Designing a minibinder against a glutaredoxin

The target is a glutaredoxin from Gammaproteobacteria.

Target sequence: MIQVGDLLTRPTKMKRSPQDQQQVAEACQQLALYQLPRCPFCIKVRRAMHKLNLPIEKRNVNPGSPHRDALMAGGGRVKSPCLRIEENGETRWMYESNDIIAYLQQRFG

Starting minibinder sequence: DLEFFEKLGLSNEEVKELLMKEYEKAKEKAREKGREEAAKEFVEIMVFAAQEEGMELTDEELQEMFDEFFQ

Computed backbone of the complex, before any changes:
């Protein structure tokens, strides 16, 4: 049984030195999360971003959004969440919330 | 079941009670499918969502999110 205290505890943000957090913030400029606010898998990713204290830009892919067009053109399908990763002159489009979370944890955790 | 959050002067206690109700629903469904861990995860992400700025969820939206997550 899940205890009430465990269920209601907000996750705390990871704390880094100001210098380390600045480096994280600079790295996050290469990332963007294509997402919908009410998608539970997108919420799962945003929760992970909060725990890791990652200022990653969120781009909503609702119908009519230019970000939806960008997701289709770059990633090949309109499915959220999707993390756009710019690295070494290459652009990756990583789908699947669990893969995104694992990537973020490995890189920034 | 959930009345709409537009009147959100809901206290943290009211939000917690609401989410505990949804947790028990999810737990009951998850027992049928061996999904107790997934039910805990769903409630954790919904607690986080309820605390995000500007997030308002109806009973219908919560049910849709549940159905999507446990598909």
């Amino acid at each position: 049984m899940i205890q009430v205290g465990d269920l209601l505890t907000r996750p705390t943000k990871m704390k880094r030195s100001p210098q380390d957090q600045q480096q994280v913030a600079e790295a996050c400029q290469q990332l963007a999360l294509y997402q919908l606010p009410r998608c539970p898998f997108c919420i799962k990713v945003r929760r992970a971003m909060h725990k890791l204290n990652l200022p990653i830009e969120k781009r909503n892919v609702n119908p009519g959004s230019p970000h939806r067009d960008a997701l289709m053109a770059g990633g090949g399908r309109v499915k959220s969440p999707c993390l756009r990763i710019e690295e070494n002159g290459e652009t990756r489009w990583m789908y699947e919330s669990n893969d995104i979370i694992a990537y973020l944890q490995q890189r920034f955790g | 079941d959930l009345e709409f959050f537009e009147k959100l002067g809901l206290s943290n206690e009211e939000v917690k009670e609401l989410l505990m109700k949804e947790y028990e629903k999810a737990k009951e469904k998850a027992r049928e499918k061996g999904r107790e861990e997934a039910a805990k995860e769903f409630v954790e992400i919904m607690v986080f969502a309820a605390q995000e700025e500007g997030m308002e969820l109806t009973d219908e939206e919560l049910q849709e999110m549940f159905d999507e997550f446990f598909q």

All structures and binding outcomes here are computer predictions, not measurements.

1. Problem: What does I45L, in helix 3 of the starting binder, do? Solution: Predicted binding is improved. Isoleucine rests against the target's P40 and K44, whereas leucine meets I43 and K44. The pose shifts, and binder Y23 loses the target's I2 and L7. Leucine branches farther from the backbone, which may help it reach the hydrophobic I43. This candidate becomes the reference, the best design so far and the basis for further changes.

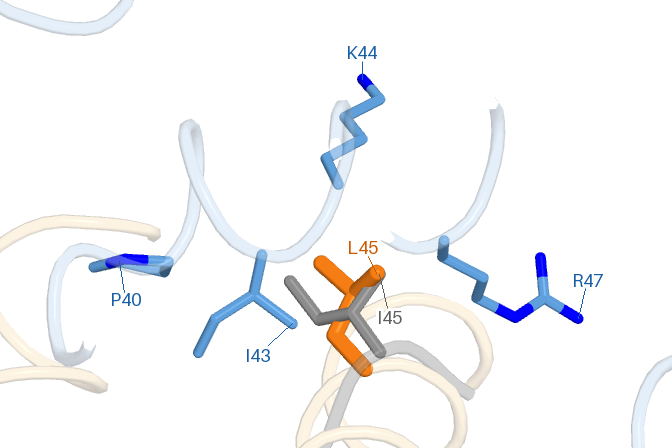
I45L near target P40, I43, K44 and R47, with the old side chain gray, the new one orange and target residues blue. In every panel, a dashed line is a polar contact in that particular model; the text goes by what most predictions agree on, which may be fewer bonds.

2. Problem: How do E44Y and E52L, both in helix 3, fare together? Solution: They are predicted to impair binding greatly. In the reference, binder E44 forms a salt bridge with target R47, and E52 with target R46. Neutral replacements cannot keep these charge pairs, which may be why the model finds no reliable placement. Neither change can be blamed individually, and both are dropped.

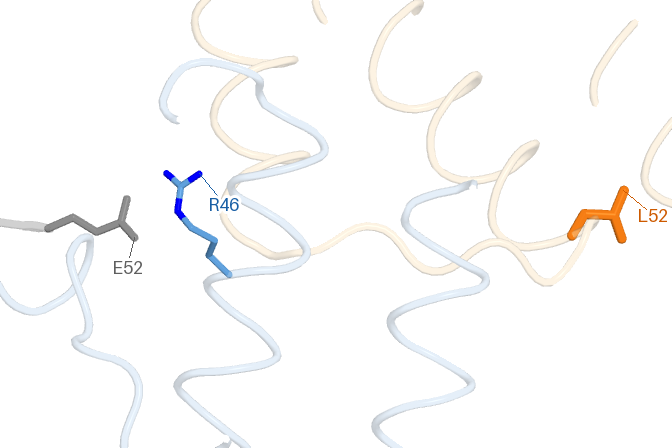
E52L beside target R46, overlaid on the reference pose.

3. Problem: What follows from E68F and F69V in helix 4? Solution: The predicted effect is strongly negative. Binder E68 lies against target P40, and F69 against P40 and F41. The candidate has no dependable pose. Valine may be too short to cover that nonpolar patch, or the new ring at 68 may fit poorly. The reference stands.

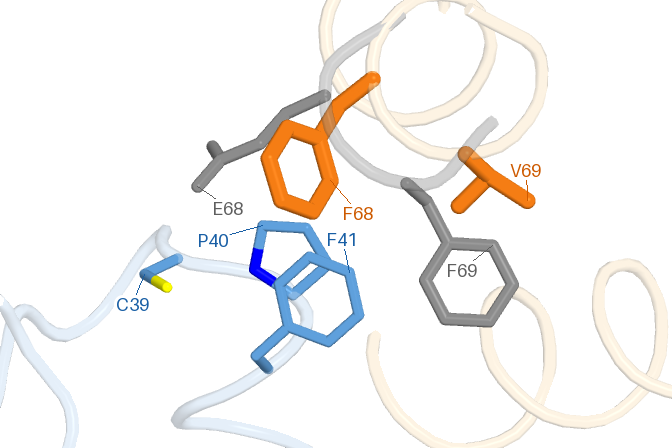
E68F and F69V near target C39, P40 and F41, overlaid on the reference pose.

4. Problem: How does L45M compare with the reference? Solution: It is far less likely to bind, by the model. Leucine sits against target I43 and K44, while methionine leaves the binder's placement uncertain. Both are hydrophobic, so shape probably matters: a flexible, unbranched chain may fill this spot less well. Leucine stays.

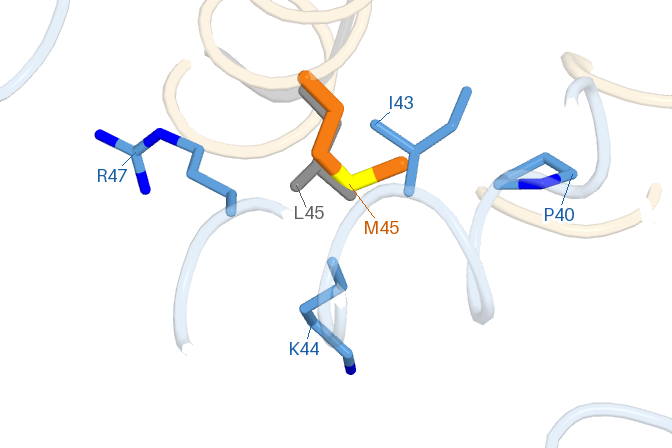
L45M among target P40, I43, K44 and R47.

5. Problem: What happens with E41A and F48L in helix 3? Solution: Predicted binding is sharply reduced. Binder E41 pairs with target K44, and F48 lies against target P11, R46, R47 and H50. Removing a charge and an aromatic ring together leaves no trustworthy pose, and either loss could be responsible. The candidate is discarded.

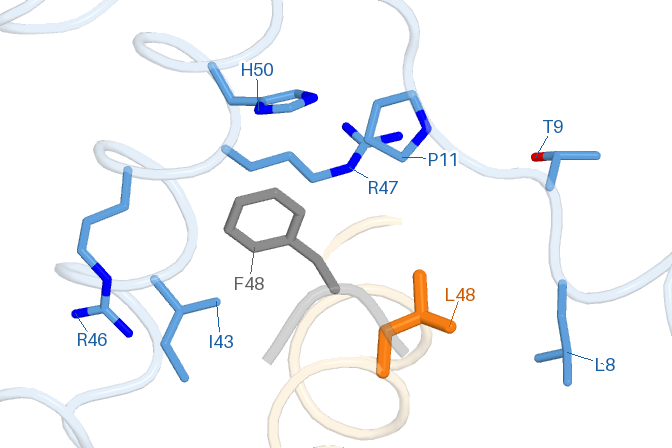
F48L with target P11, R46, R47 and H50 among its neighbors, overlaid on the reference pose.

6. Problem: What is the effect of S11P, in a loop, with E61I, in helix 4? Solution: The pair is computed to be favorable. Position 11 makes no lasting target contact as either residue. Isoleucine at 61 gives up the salt bridge to target R38 but still leans on that residue. As the pose shifts, binder E64 takes over the bridge, and E53 replaces E52 as the partner of target R46. Binder V47 loses target L8, and M55 loses target P37. Both arginines thus keep an acidic partner. Proline may also stiffen the loop, but the contributions cannot be separated. Both changes enter the reference.

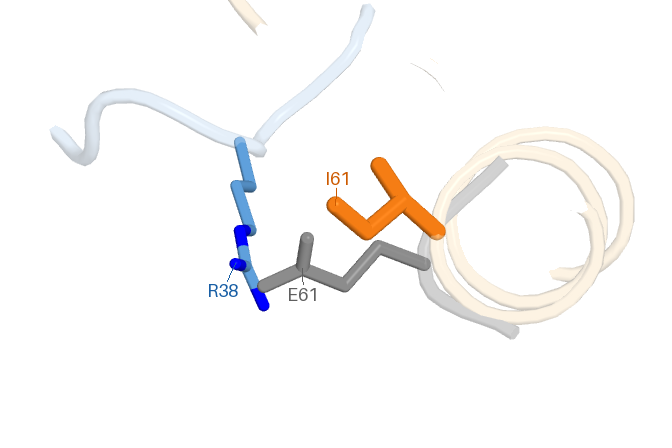
E61I beside target R38.

7. Problem: How does the binder respond to F48Q in helix 3 and M55F in the following loop? Solution: It becomes much less likely to bind, by the model. Binder F48 rests on target R46, R47 and H50, and M55 on target R38. No convincing pose remains. Glutamine lacks a broad ring face to lay against those side chains, though the added bulk at 55 could also interfere. Neither change is kept.

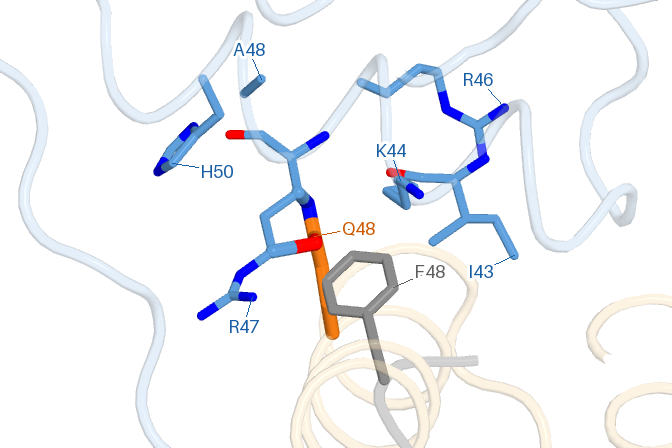
F48Q near target I43, R46, R47 and H50.

8. Problem: What comes of combining L45M with E53K in helix 3? Solution: The combination is computed to be highly unfavorable. Binder L45 meets target I43 and K44, and E53 bridges to target R46, but the candidate cannot be placed with confidence. Lysine would probably repel the arginine. However, L45M alone was already damaging in an earlier reference, so this says little about E53K. The reference is retained.

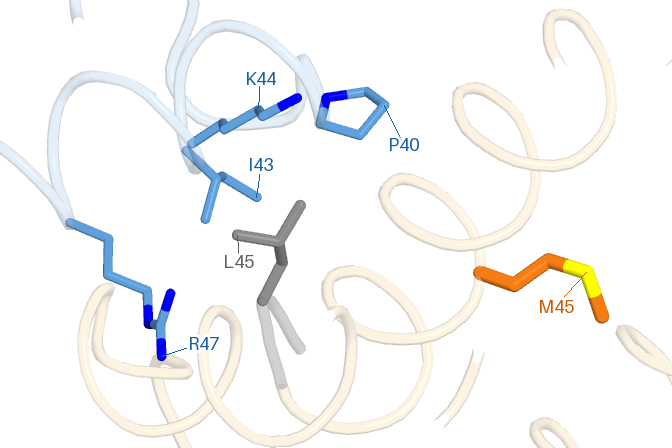
L45M near target P40, I43, K44 and R47, overlaid on the reference pose.

9. Problem: What do E53D in helix 3 and E68K in helix 4 do together? Solution: Predicted binding is greatly reduced, and the pose becomes uncertain. Aspartate keeps the charge of binder E53 but may be too short to reach target R46. Lysine reverses the charge of binder E68, which lies against target P40 and F41. Either could matter, and both are set aside.

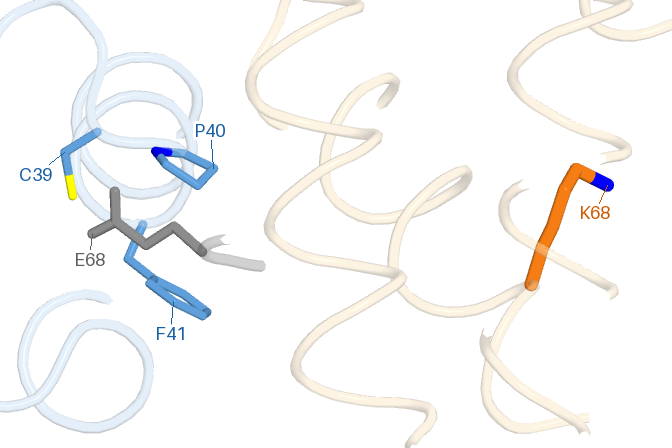
E68K near target C39, P40 and F41, overlaid on the reference pose.

10. Problem: What does E68K do alone? Solution: Its predicted effect is strongly negative. The model again finds no reliable pose, so this change could account for the previous result, leaving E53D unjudged. Glutamate's contacts with target P40 and F41 do not explain a charge preference. Plausibly, lysine is unwelcome on a target face rich in arginine and lysine. E68 stays.

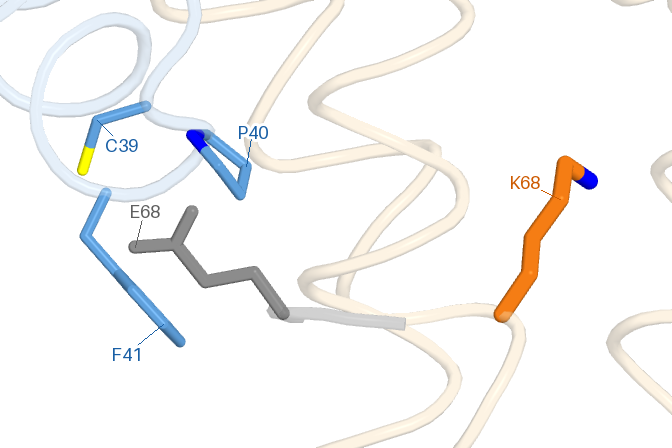
E68K as a single change beside target C39, P40 and F41, overlaid on the reference pose.

11. Problem: How does F48V fare? Solution: It is predicted to impair binding severely. Phenylalanine spans target R46, R47 and H50, while valine reaches only I43 and R47. In the shifted pose, binder E68 gains target C39, but A49 loses target I43, and E53 and M65 no longer nestle against target R46 and R38, respectively. A small hydrophobic group apparently cannot replace the ring, which can lie flat against arginine and histidine. F48 is retained.

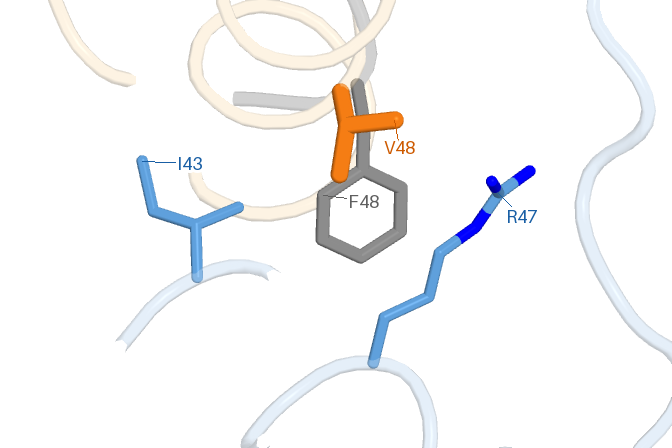
F48V with target I43 and R47, the old binder overlaid on the new pose.

12. Problem: What results from F48L with Q51A in helix 3? Solution: The candidate is far less likely to bind, by the model, and has no dependable pose. It removes the ring that meets target R46, R47 and H50, and trims the glutamine that touches target R10. The result fits a need for phenylalanine at 48, although Q51A may contribute. Both changes are dropped.

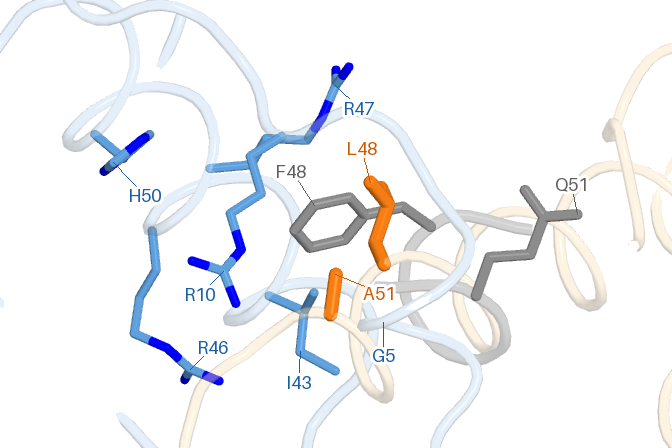
F48L and Q51A near target R10, R46, R47 and H50.

13. Problem: What happens with E44Q in helix 3 and F69M in helix 4? Solution: Predicted binding is much reduced, with no credible placement. Glutamine resembles binder E44 in shape but lacks the charge for its bridge to target R47. Methionine is hydrophobic but lacks the ring that F69 sets against target P40 and F41. One or both features seem important, and the reference stands.

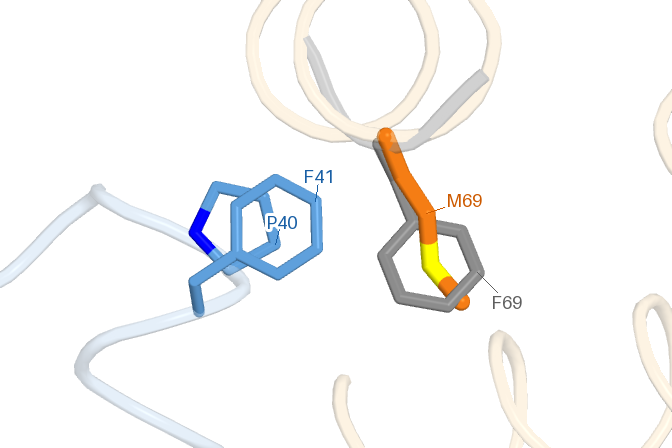
F69M beside target P40 and F41, overlaid on the reference pose.

14. Problem: What is the effect of E53K by itself? Solution: It is computed to be very unfavorable. Binder E53 lies along target R46 and forms a salt bridge with it, whereas lysine yields no settled pose. Turning attraction into repulsion is the likely cause, and here no second change clouds the result. E53 stays.

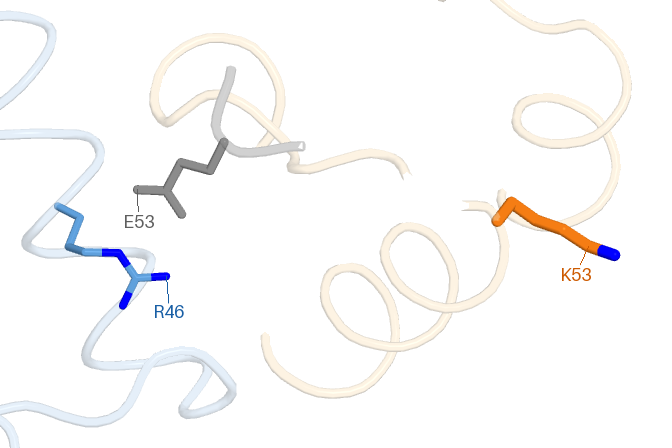
E53K beside target R46, overlaid on the reference pose.

15. Problem: How do A49G in helix 3 and E64K in helix 4 compare with the reference? Solution: The predicted effect is negative. Alanine sits against target I43, which glycine only grazes, and lysine at 64 loses the bridge to target R38 without a steady replacement. The pose shifts: binder E14, V15 and L18 reach target I2, but E53 loses its close fit with target R46, and M65 leaves target R38 and P40. The new peripheral contacts apparently do not offset these losses. Glycine may also loosen the helix. Neither change is kept.

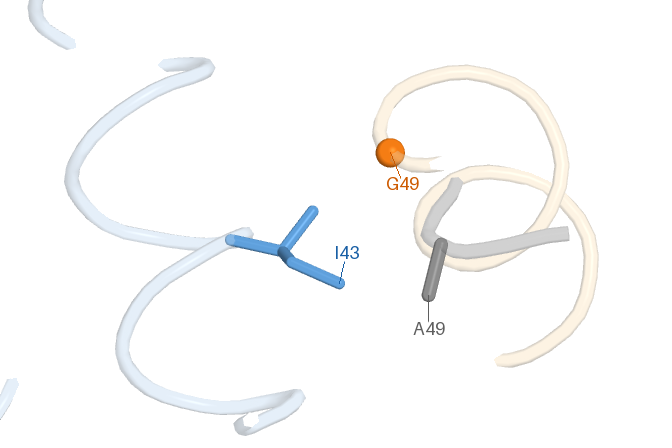
A49G beside target I43.

16. Problem: What do M46I and Q51K in helix 3 do? Solution: They are predicted to improve binding. Binder M46 only brushes target I43, and Q51 touches target R10, yet neither replacement holds a steady target contact. Elsewhere, binder M65 gains target I43 and E68 gains target C39, while M55 and M65 leave target R38. The benefit may be indirect; the contacts do not clearly explain it or single out either change. Both are carried forward.

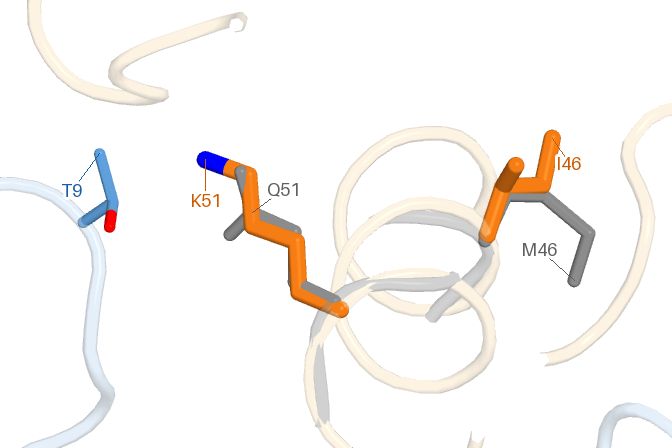
Q51K and M46I with target T9, the old binder overlaid on the new pose.

This last candidate is the best overall. It carries S11P, I45L, M46I, Q51K and E61I, has a confidently modelled interface, and is far more likely to bind than the start, by the model.

Final sequence: DLEFFEKLGLPNEEVKELLMKEYEKAKEKAREKGREEAAKEFVELIVFAAKEEGMELTDEILQEMFDEFFQ

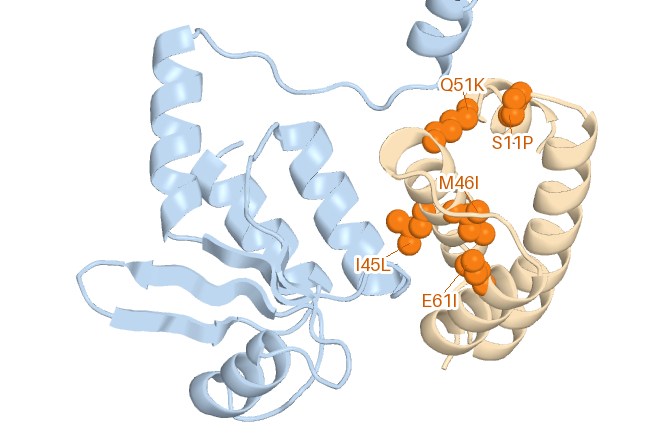
The final complex, with the target pale blue, the binder pale orange and side chains that differ from the start as orange spheres.

The predictions favor a binder whose helices 3 and 4 cover the target's R38 to H50 stretch with nonpolar side chains flanked by acids. The clearest preferences are leucine at binder position 45, against target P40, I43 and K44; phenylalanine at 48, across target R46, R47 and H50; and glutamate over lysine at 53, paired with target R46, and at 68, beside target C39 and P40.

The remaining interface positions are supported only by paired changes or modelled contacts. Binder E41, E44 and E64 supply negative charges for target K44, R47 and R38, respectively. Binder A49 and M65 offer nonpolar surface to target I43, I61 leans on target R38, and F69 covers target P40 and F41. The predictions argue against methionine at 45, a smaller side chain at 48 and lysine at 53 or 68, and more tentatively against removing the other acids facing the target's positive charges or the ring at 69.